Supplementary note: sequence changes in an antibody Fv modelled against a bacterial zinc-finger domain

The site examined here poses a mixed chemical problem. It combines acidic side chains, asparagines and exposed backbone with a few less polar patches, so a binder must satisfy hydrogen bonds and charges while finding enough surface to pack against. The target is a transcription factor zinc-finger domain-containing protein from bacteria, and the sequence shown may be only one domain of it. Proteins of this class typically hold zinc through cysteines, some of which lie within or beside the site.

The binder is an antibody Fv made of a heavy-chain (VH) and a light-chain (VL) variable domain. All structures and outcomes below are computational predictions, the outcomes resting on a model's own appraisal of the interface; nothing was measured. Residues are numbered sequentially along each chain, not by an antibody scheme.

Target sequence: MPLDYYEDDDDKGSAGRGGRKDFDCPECSANNPLDDALADGQEVLCNYCGCSFLVKATDDGRFKFREI

Starting design: VH: QVQLPESGPRLVKPSETLSLTCSVSGESINKKGYIWTWIRQHPGKGLEWIGNIYPSGRALYSPSLKTRLTISIDTSKNQFYLRLNSATAADTAVYYCARLIVESLPGEGSALYFDVWGQGTTVTVSS VL: DIVMTQSPLSLPVTPGEPASISCRSSQSLLDIFGLTNLDWYLQKPGQSPQLLIYLVSKRASGVPDRFSGSGSGTYFTLKISRVEAEDVGVYYCMQPGFLPITFGQGTKVEIK

Predicted starting complex, target first:
Amino acid sequence: MPLDYYEDDDDKGSAGRGGRKDFDCPECSANNPLDDALADGQEVLCNYCGCSFLVKATDDGRFKFREI
Amino acid sequence: QVQLPESGPRLVKPSETLSLTCSVSGESINKKGYIWTWIRQHPGKGLEWIGNIYPSGRALYSPSLKTRLTISIDTSKNQFYLRLNSATAADTAVYYCARLIVESLPGEGSALYFDVWGQGTTVTVSS
Amino acid sequence: DIVMTQSPLSLPVTPGEPASISCRSSQSLLDIFGLTNLDWYLQKPGQSPQLLIYLVSKRASGVPDRFSGSGSGTYFTLKISRVEAEDVGVYYCMQPGFLPITFGQGTKVEIK
């Protein structure tokens, strides 16, 4: 079963219009800028380690990541 | 103070397996943002990256060594390991373990650098 | 593989004078995020390598300000504004941003 990785308080990105536009890779911690704000149901790729994740929004307005 | 002593046999016979241990002290091997790395230096020559391992156990290998190479980690012992099968004289080198820092730059990507190196251990492959 | 080529390979210096080492990569080191990872390491005689510069121009903790890095794309420079006797050793550039990680062949700096 893939593990879900929960965003912590240190995962603040370049905040801007339309929400958060980056993520820190749950596997390697590398910051990955995004063209569009992070969104529920989005698939993201860490450009540094090559892992991919499914993004799910949580009830508290944070995100969790499931390796796919 | 983080230290990364390397240990293992200094003399390896050709065709045998070169095996080394890096013992991490002063820090947990299982912390976020650290990648554990093997690097070697041939006599009178420069540095060559061997491979990386993450705390999860996922490893990345130099393509030139990949077919003979295994890197593993034991977080309960705070150690990571190098195994290089079918050793030849060309594997004679000083072997270093090192910590690769992944420094998140929010919205901008990441800096990558080796901030801590072991003292190095010489391995000679000779009959 | 990105080949890193240093020049010169041997650099005799006089204490108090400036020194400059170049590093050229076979491909641009600018990543898709607009960031460049290019590091410099010094290996003093009988020691392990130690970090001097990362991200092209940022000095590591404890590194004197006489060391500076610059460059972009495929061409990078390490400068020592006033060489001291403790600066002798082999200097390596390294790119960690594209796998496999690759080093330059080294520049030996020694007092003439």

In the starting model, CDR-H2 of VH faced the target's E27, C28 and C51: Y54 packed on E27 and C28, S56 hydrogen-bonded to E27, and R58 packed on C51. In CDR-H1, the backbone of G33 bonded to S29. CDR-H3 covered the centre. There V102 packed on A30, S104 hydrogen-bonded to D24, and the backbones of G107, E108 and G109 bonded to N31, that of G107 also reaching D22. S110 contacted A30, N31 and Y48, and L112 packed on Y48. From CDR-L1 of VL, I32 packed on N47, and F33 on N32, P33, N47 and Y48. Each design below was compared with the best one so far, called the reference.

The first design carried one substitution, G107L in CDR-H3 of VH. Its predicted affinity class was improved, and it became the reference. G107 had offered only its backbone, bonded to D22 and N31. L107 kept those bonds and also packed on K21 and D22, while the backbone bond from E108 to N31 was lost. The added nonpolar side chain probably accounts for the gain, since glycine has none to pack with.

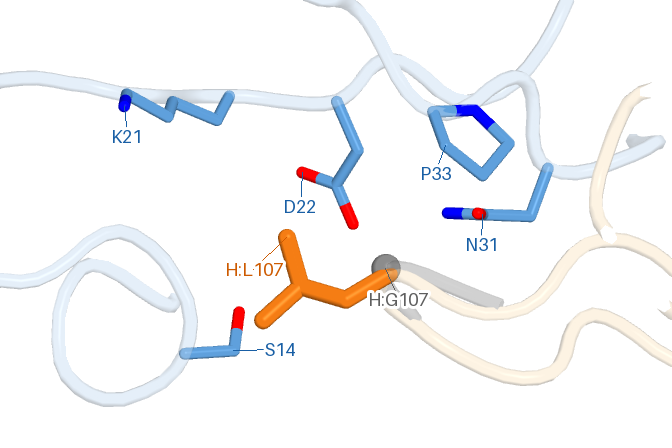
Close-up of VH G107L, with the old side chain in gray, the new one in orange and target residues S14, K21, D22, N31 and P33 in blue. These views use one predicted model apiece and draw its polar contacts as dashes; the text counts only contacts that most of the models share.

The next design paired E108R in CDR-H3 of VH with F33P in CDR-L1 of VL. On predicted binding, the advantage went to the reference by a wide margin, so the reference stood. E108 had made only slight contact with N31 and P33, whereas VL F33 packed on N32, P33, N47 and Y48. The model could not place either new residue reliably. Exchanging a broad aromatic ring for a small proline may have cost packing, but the pair does not show which substitution mattered.

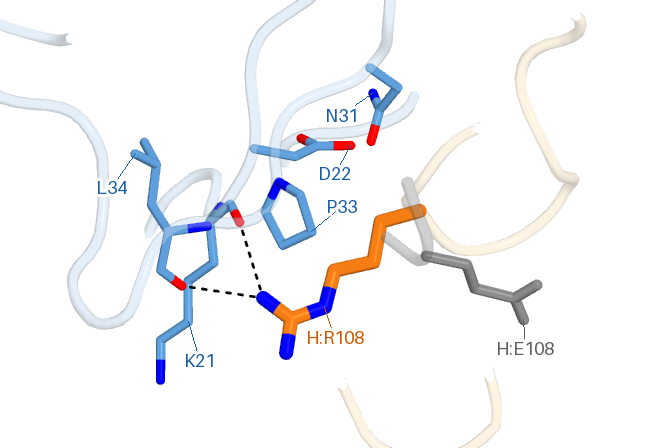
Close-up of VH E108R near target residues K21, D22, N31, P33 and L34.

When it came to P106I+G109I, both in CDR-H3 of VH, predicted binding to the target got much worse, and the reference was kept. P106 had lightly touched D22 and N31, and the backbone of G109 had bonded to N31. Neither isoleucine was positioned with confidence. A plausible reason is bulk, as G109 had no side chain and isoleucine brings a large one, although P106I could equally have contributed.

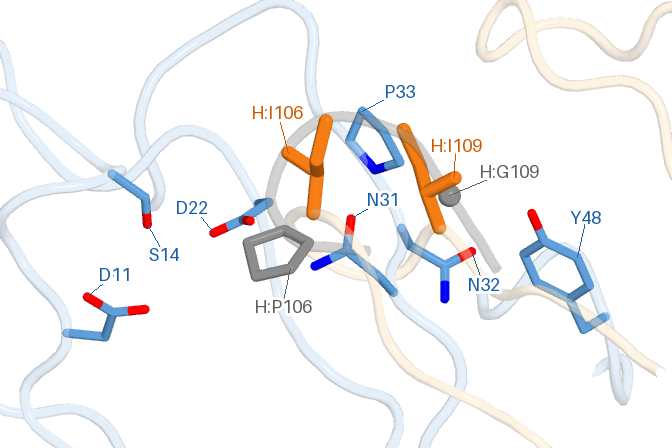
Close-up of VH P106I and G109I, laid onto the earlier design's pose, with D11, S14, D22, N31, N32, P33 and Y48 of the target.

For R58Y+L107V, in CDR-H2 and CDR-H3 of VH, the entry against the reference read far worse in predicted binding. The design was not carried forward. In the reference, the R58 side chain hydrogen-bonded to the backbone of C49 and packed on C51, while L107 packed on K21 and D22. The new contacts could not be modelled dependably. Tyrosine lacks arginine's positive charge and valine is smaller than leucine, so either change might have weakened the interface.

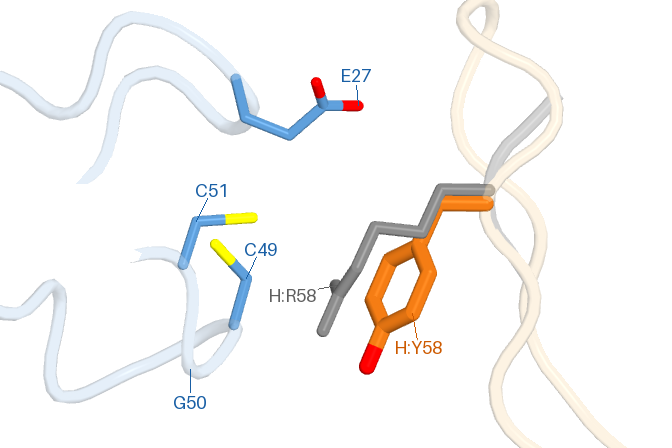
Close-up of VH R58Y, laid onto the earlier design's pose, beside target residues E27, C49, G50 and C51.

With L105N in CDR-H3 of VH, the predicted hold of the binder on the target loosened, and the reference remained in place. Residue 105 brushed N31 both before and after, so the larger differences lay elsewhere. The S104 side chain gave up its bond to D24 for bonds to the backbones of S29 and N31, VH L60 gained packing on C49, and VL I32 lost its packing on N47. Replacing a nonpolar side chain with a polar one may have disturbed the loop, though the contacts leave this open.

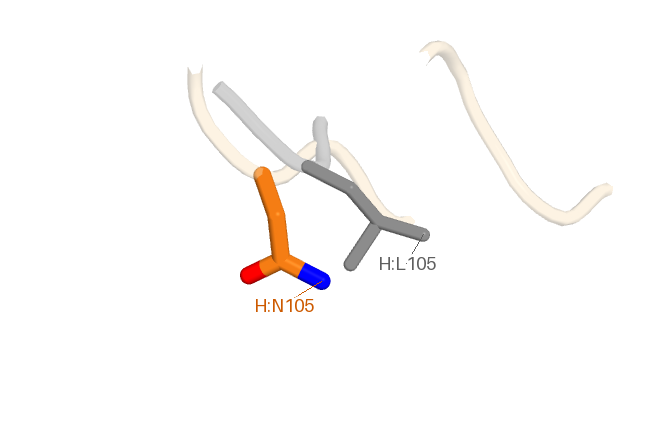
Close-up of VH L105N, where no target residue lies close enough to be drawn.

Here Y34R+P55A in VH, in CDR-H1 and CDR-H2, together with F33P in CDR-L1 of VL, raised predicted binding, and the triple design became the reference. Neither VH position touched the target steadily before or after. VL P33 kept the packing on the target's P33, N47 and Y48 but lost N32. Elsewhere, the backbone of VH E108 regained its bond to N31, and VL D31 began to pack on Y48. These gains may have helped, but no single substitution can be credited. F33P had also appeared in the much weaker pairing with E108R, so its effect seems to depend on its partners.

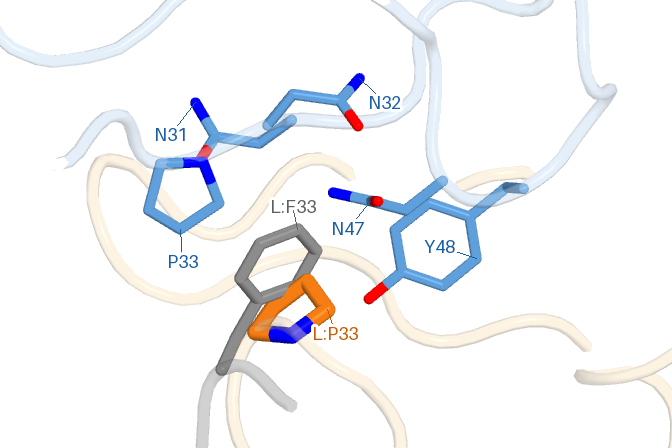
Close-up of VL F33P with target residues N31, N32, P33, N47 and Y48.

The predicted affinity class of R58I+G109K, in CDR-H2 and CDR-H3 of VH, was severely compromised, and the reference was retained. R58 had bonded through its side chain to the backbone of C49 and packed on C51, and G109 had held N31 through its backbone. Neither replacement received a trustworthy position. Isoleucine removes the charge and hydrogen-bonding capacity of arginine, while lysine adds bulk at a glycine. Both are reasonable suspects, and the design does not separate them.

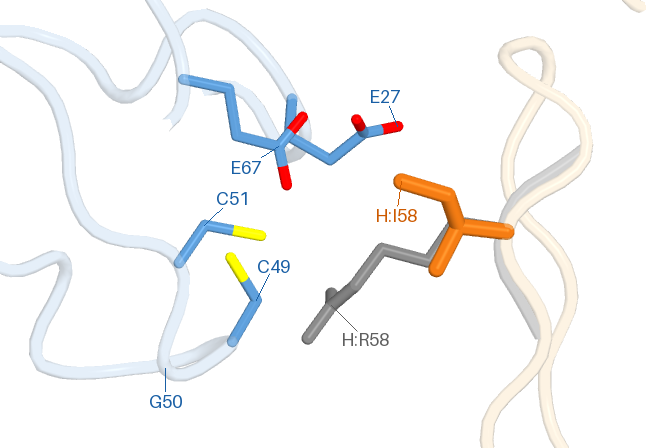
Close-up of VH R58I, laid onto the earlier design's pose, with target residues E27, C49, G50, C51 and E67.

S110L, a lone substitution in CDR-H3 of VH, was then set against the reference for predicted binding, and the advantage was heavily to the reference. S110 had packed on A30 and Y48, hydrogen-bonded through its side chain to the backbone of N31, and bonded through its own backbone to Y48. The model gave no dependable placement for L110. Leucine is larger than serine and cannot hydrogen-bond through its side chain, which probably explains the loss.

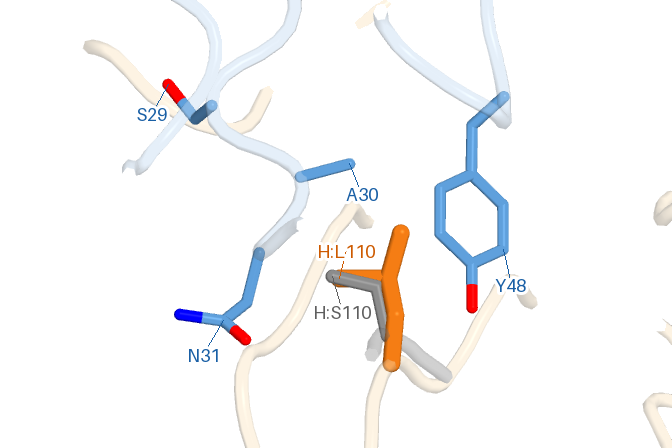
Close-up of VH S110L, laid onto the earlier design's pose, around target residues S29, A30, N31 and Y48.

When it came to P106E, again in CDR-H3 of VH and again alone, predicted binding to the target became far worse, leaving the reference as it was. P106 had grazed D22 and N31. E106 grazed the same two residues and K12, and VH R58 gained packing on E27. These contacts do not explain so large a drop. A negative charge set near D22 may have contributed.

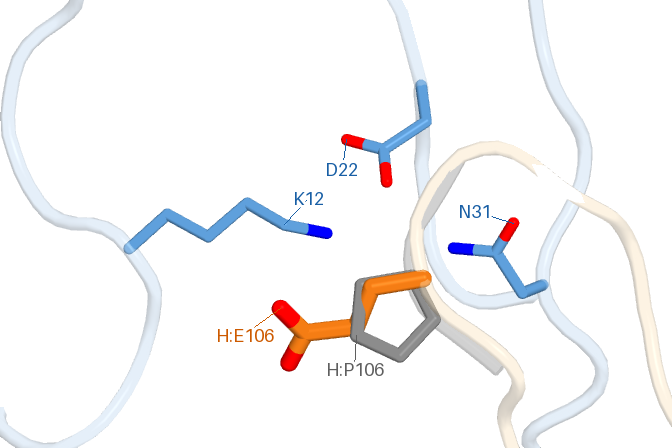
Close-up of VH P106E with target residues K12, D22 and N31.

For Y54N+G109E in VH, in CDR-H2 and CDR-H3, with N37D in CDR-L1 of VL, the entry against the reference was far worse in predicted binding. The reference did not change. Y54 had packed on E27 and C28, the G109 backbone had bonded to N31, and VL N37 had only skimmed Y48. None of the new residues was placed convincingly. Asparagine offers less packing surface than tyrosine, and glutamate puts a charged side chain where glycine had none, so the cause could lie in either or both.

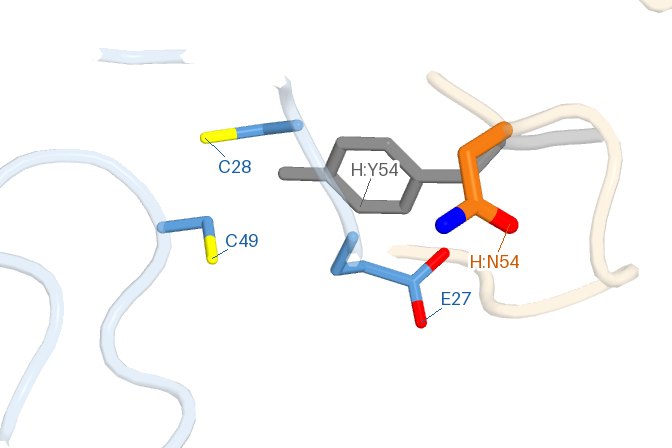
Close-up of VH Y54N, laid onto the earlier design's pose, beside target residues E27, C28 and C49.

With S56T+S110K+L112I, spread over CDR-H2 and CDR-H3 of VH, the predicted hold of the binder on the target loosened greatly, and the design was set aside. S56 had hydrogen-bonded to E27, S110 had contacted A30, N31 and Y48, and L112 had packed on Y48. All three new contacts were too uncertain to read. Lysine is much larger than serine, and crowding at 110 would agree with the result for S110L, but the other two substitutions cannot be excluded.

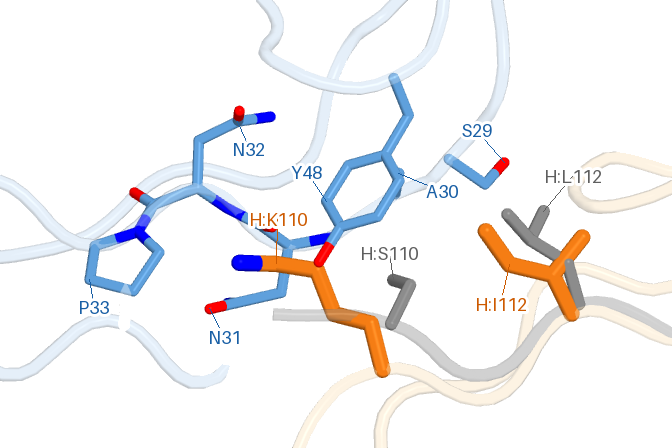
Close-up of VH S110K and L112I, laid onto the earlier design's pose, with target residues S29, A30, N31, N32, P33 and Y48.

Here L107G+E108R in CDR-H3 of VH, with P33N in CDR-L1 of VL, sharply lowered predicted binding, and the reference stayed. G107 kept the backbone bonds to D22 and N31 but lost leucine's packing on K21 and D22. R108 preserved the backbone bond to N31. VL N33 still packed on the target's P33 and hydrogen-bonded to Y48, but its packing on N47 and Y48 disappeared, as did that of VL D31 on Y48. Lost nonpolar contact is the likeliest reason, shared among the substitutions in unknown proportion.

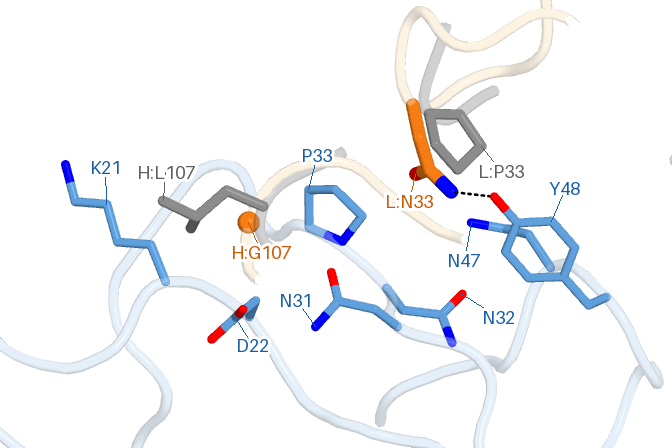
Close-up of VH L107G and VL P33N with target residues K21, D22, N31, N32, P33, N47 and Y48.

The predicted affinity class of S56D, a single substitution in CDR-H2 of VH, was severely compromised, and the reference was unchanged. S56 had hydrogen-bonded to E27, and the model could not settle D56 in a reliable position. Serine is neutral, whereas aspartate would bring a negative charge towards the negative charge of E27. Repulsion between them is the probable reason.

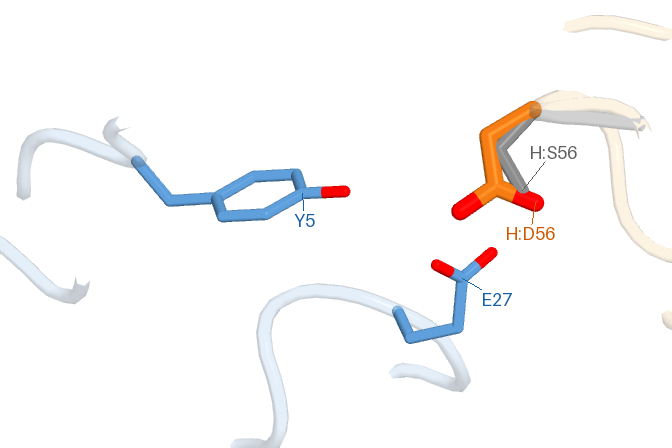
Close-up of VH S56D, laid onto the earlier design's pose, near target residues Y5 and E27.

I35V+S104N+G109D, in CDR-H1 and CDR-H3 of VH, was compared with the reference next, and the predicted advantage lay strongly with the reference. I35 had made slight contact with C28, S104 had hydrogen-bonded to D24, and the G109 backbone had bonded to N31. No replacement was confidently placed. Adding a side chain at G109 may again have caused crowding, although S104N also altered a contact residue and the effects cannot be separated.

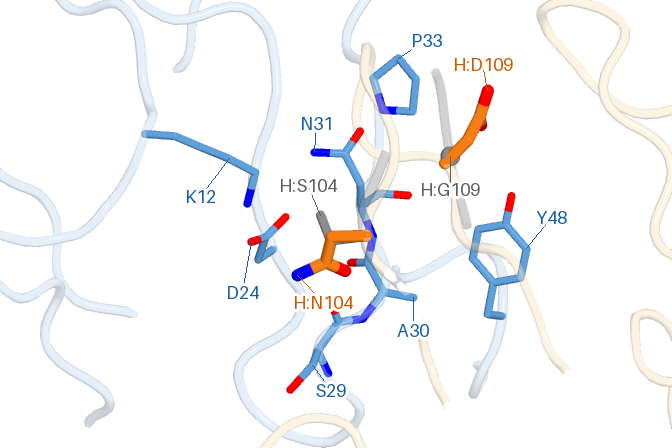
Close-up of VH S104N and G109D, laid onto the earlier design's pose, with target residues K12, D24, S29, A30, N31, P33 and Y48.

When it came to L60S in CDR-H2 of VH with L99Y in CDR-L3 of VL, predicted binding to the target got better, and the pair was carried forward as the reference. Neither leucine had touched the target steadily. S60 did not either, while Y99 made slight contact with Y48, and VH R58 gained packing on E27. Those small additions are in keeping with the gain but do not fully explain it, nor do they show which substitution was responsible.

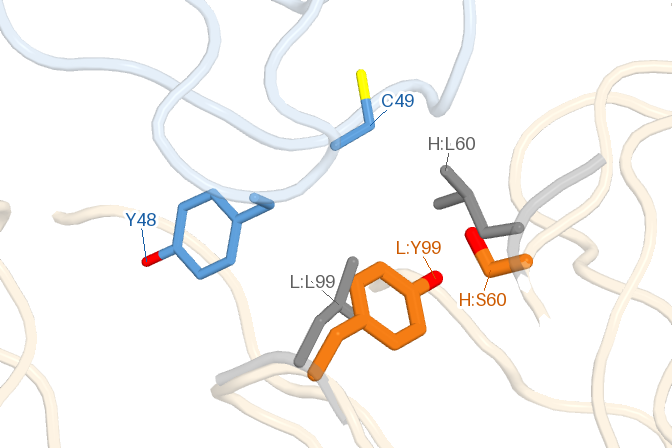
Close-up of VH L60S and VL L99Y with target residues Y48 and C49.

For R58F+P106R+L107G, in CDR-H2 and CDR-H3 of VH, the entry against the reference was far worse in predicted binding, and the reference held. R58 had by then packed on E27 and C51 and formed a salt bridge with E67; F58 only skimmed E27. R106 formed a salt bridge with D11 but lay close to the like charge of R20. G107 kept its backbone bonds without leucine's packing. V102 gained contact with S29, and S110 lost its packing on Y48. The loss of arginine's charge opposite E67 is one likely contributor among several.

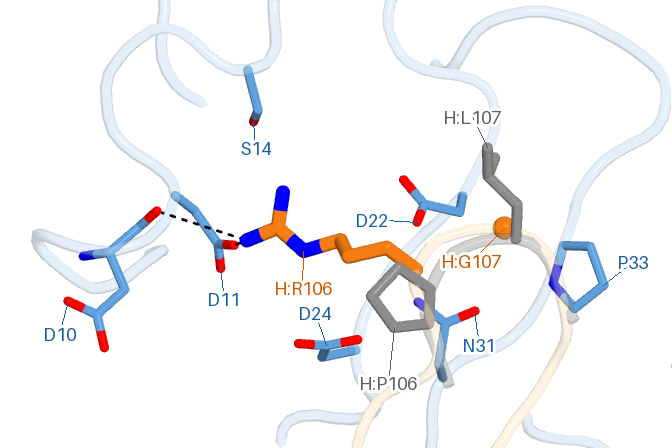
Close-up of VH P106R and L107G with target residues D10, D11, S14, D22, D24, N31 and P33.

With L107F+G109V in CDR-H3 of VH and D31Y in CDR-L1 of VL, the predicted hold of the binder on the target loosened greatly, and the reference was kept. L107 had packed on K21 and D22 while its backbone bonded to D22 and N31, the G109 backbone had bonded to N31, and VL D31 had both hydrogen-bonded to and packed on Y48. None of the replacements could be located with confidence. All three are larger than the residues they replaced, so crowding is plausible, but its source is not isolated.

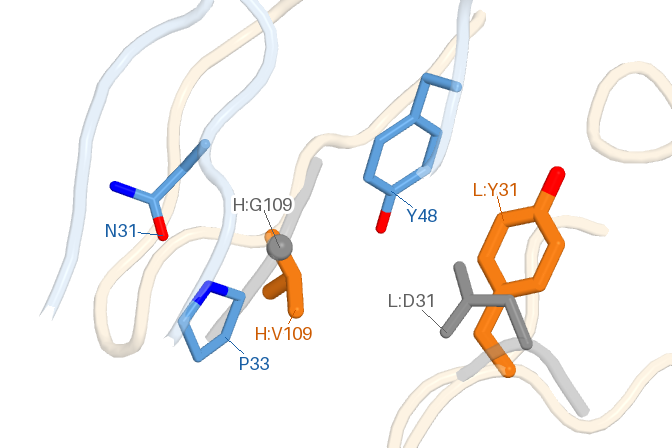
Close-up of VH G109V and VL D31Y, laid onto the earlier design's pose, around target residues N31, P33 and Y48.

The best design overall was therefore the starting Fv with G107L, Y34R, P55A and L60S in VH, and F33P and L99Y in VL. It was predicted to bind far better than the starting design, although the model was only moderately confident of its interface.

Best design: VH: QVQLPESGPRLVKPSETLSLTCSVSGESINKKGRIWTWIRQHPGKGLEWIGNIYASGRASYSPSLKTRLTISIDTSKNQFYLRLNSATAADTAVYYCARLIVESLPLEGSALYFDVWGQGTTVTVSS VL: DIVMTQSPLSLPVTPGEPASISCRSSQSLLDIPGLTNLDWYLQKPGQSPQLLIYLVSKRASGVPDRFSGSGSGTYFTLKISRVEAEDVGVYYCMQPGFYPITFGQGTKVEIK

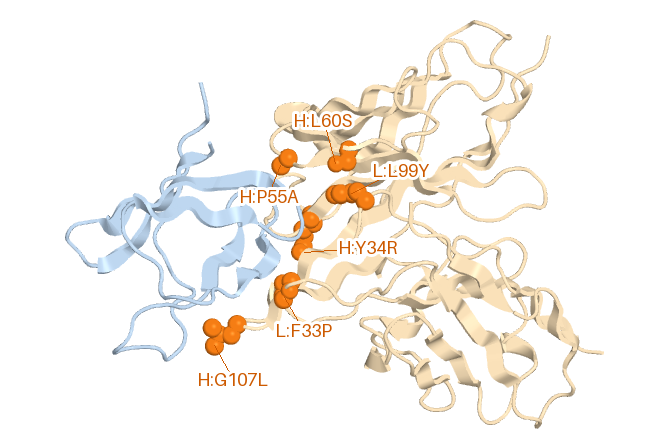
The whole complex of the best design, with the target in pale blue, the binder in pale orange and the side chains that differ from the starting design as orange spheres.

Taken together, the predictions favor a binder that meets this target mainly through CDR-H3, with support from CDR-H2 and CDR-L1 of VL. At VH 107 they favor leucine, which packs on K21 and D22 while its backbone holds D22 and N31. Glycine was weaker in the direct comparison, while valine and phenylalanine appeared only in weaker combinations. At VH 110 they favor a small, polar serine against A30, N31 and Y48; leucine alone was much weaker, and lysine fared no better in company. Glycine at VH 109 appears valuable beside N31, because every design that gave it a side chain was much weaker, though always alongside other changes.

In CDR-H2, the predictions favor a neutral hydrogen-bonding residue at VH 56 facing E27, and they speak clearly against aspartate there. Arginine at VH 58 suits the acidic E27 and E67. Its neutral replacements, tyrosine, isoleucine and phenylalanine, all came in much weaker designs, but never alone. Y54, S104 and L112 are best kept on present evidence, which is likewise combined. Proline at VH 106 and leucine at VH 105 also merit keeping, since single substitutions at each weakened predicted binding, for reasons the contacts leave unclear.

In VL, proline at position 33 belonged to an improved design and still packs on the target's P33, N47 and Y48, but its separate value is unknown. The same caution covers Y34R, P55A, L60S and L99Y. What the predictions most consistently discourage is added negative charge near E27 or D22, bulk at the small CDR-H3 positions that meet N31, and the loss of nonpolar packing on K21 and D22.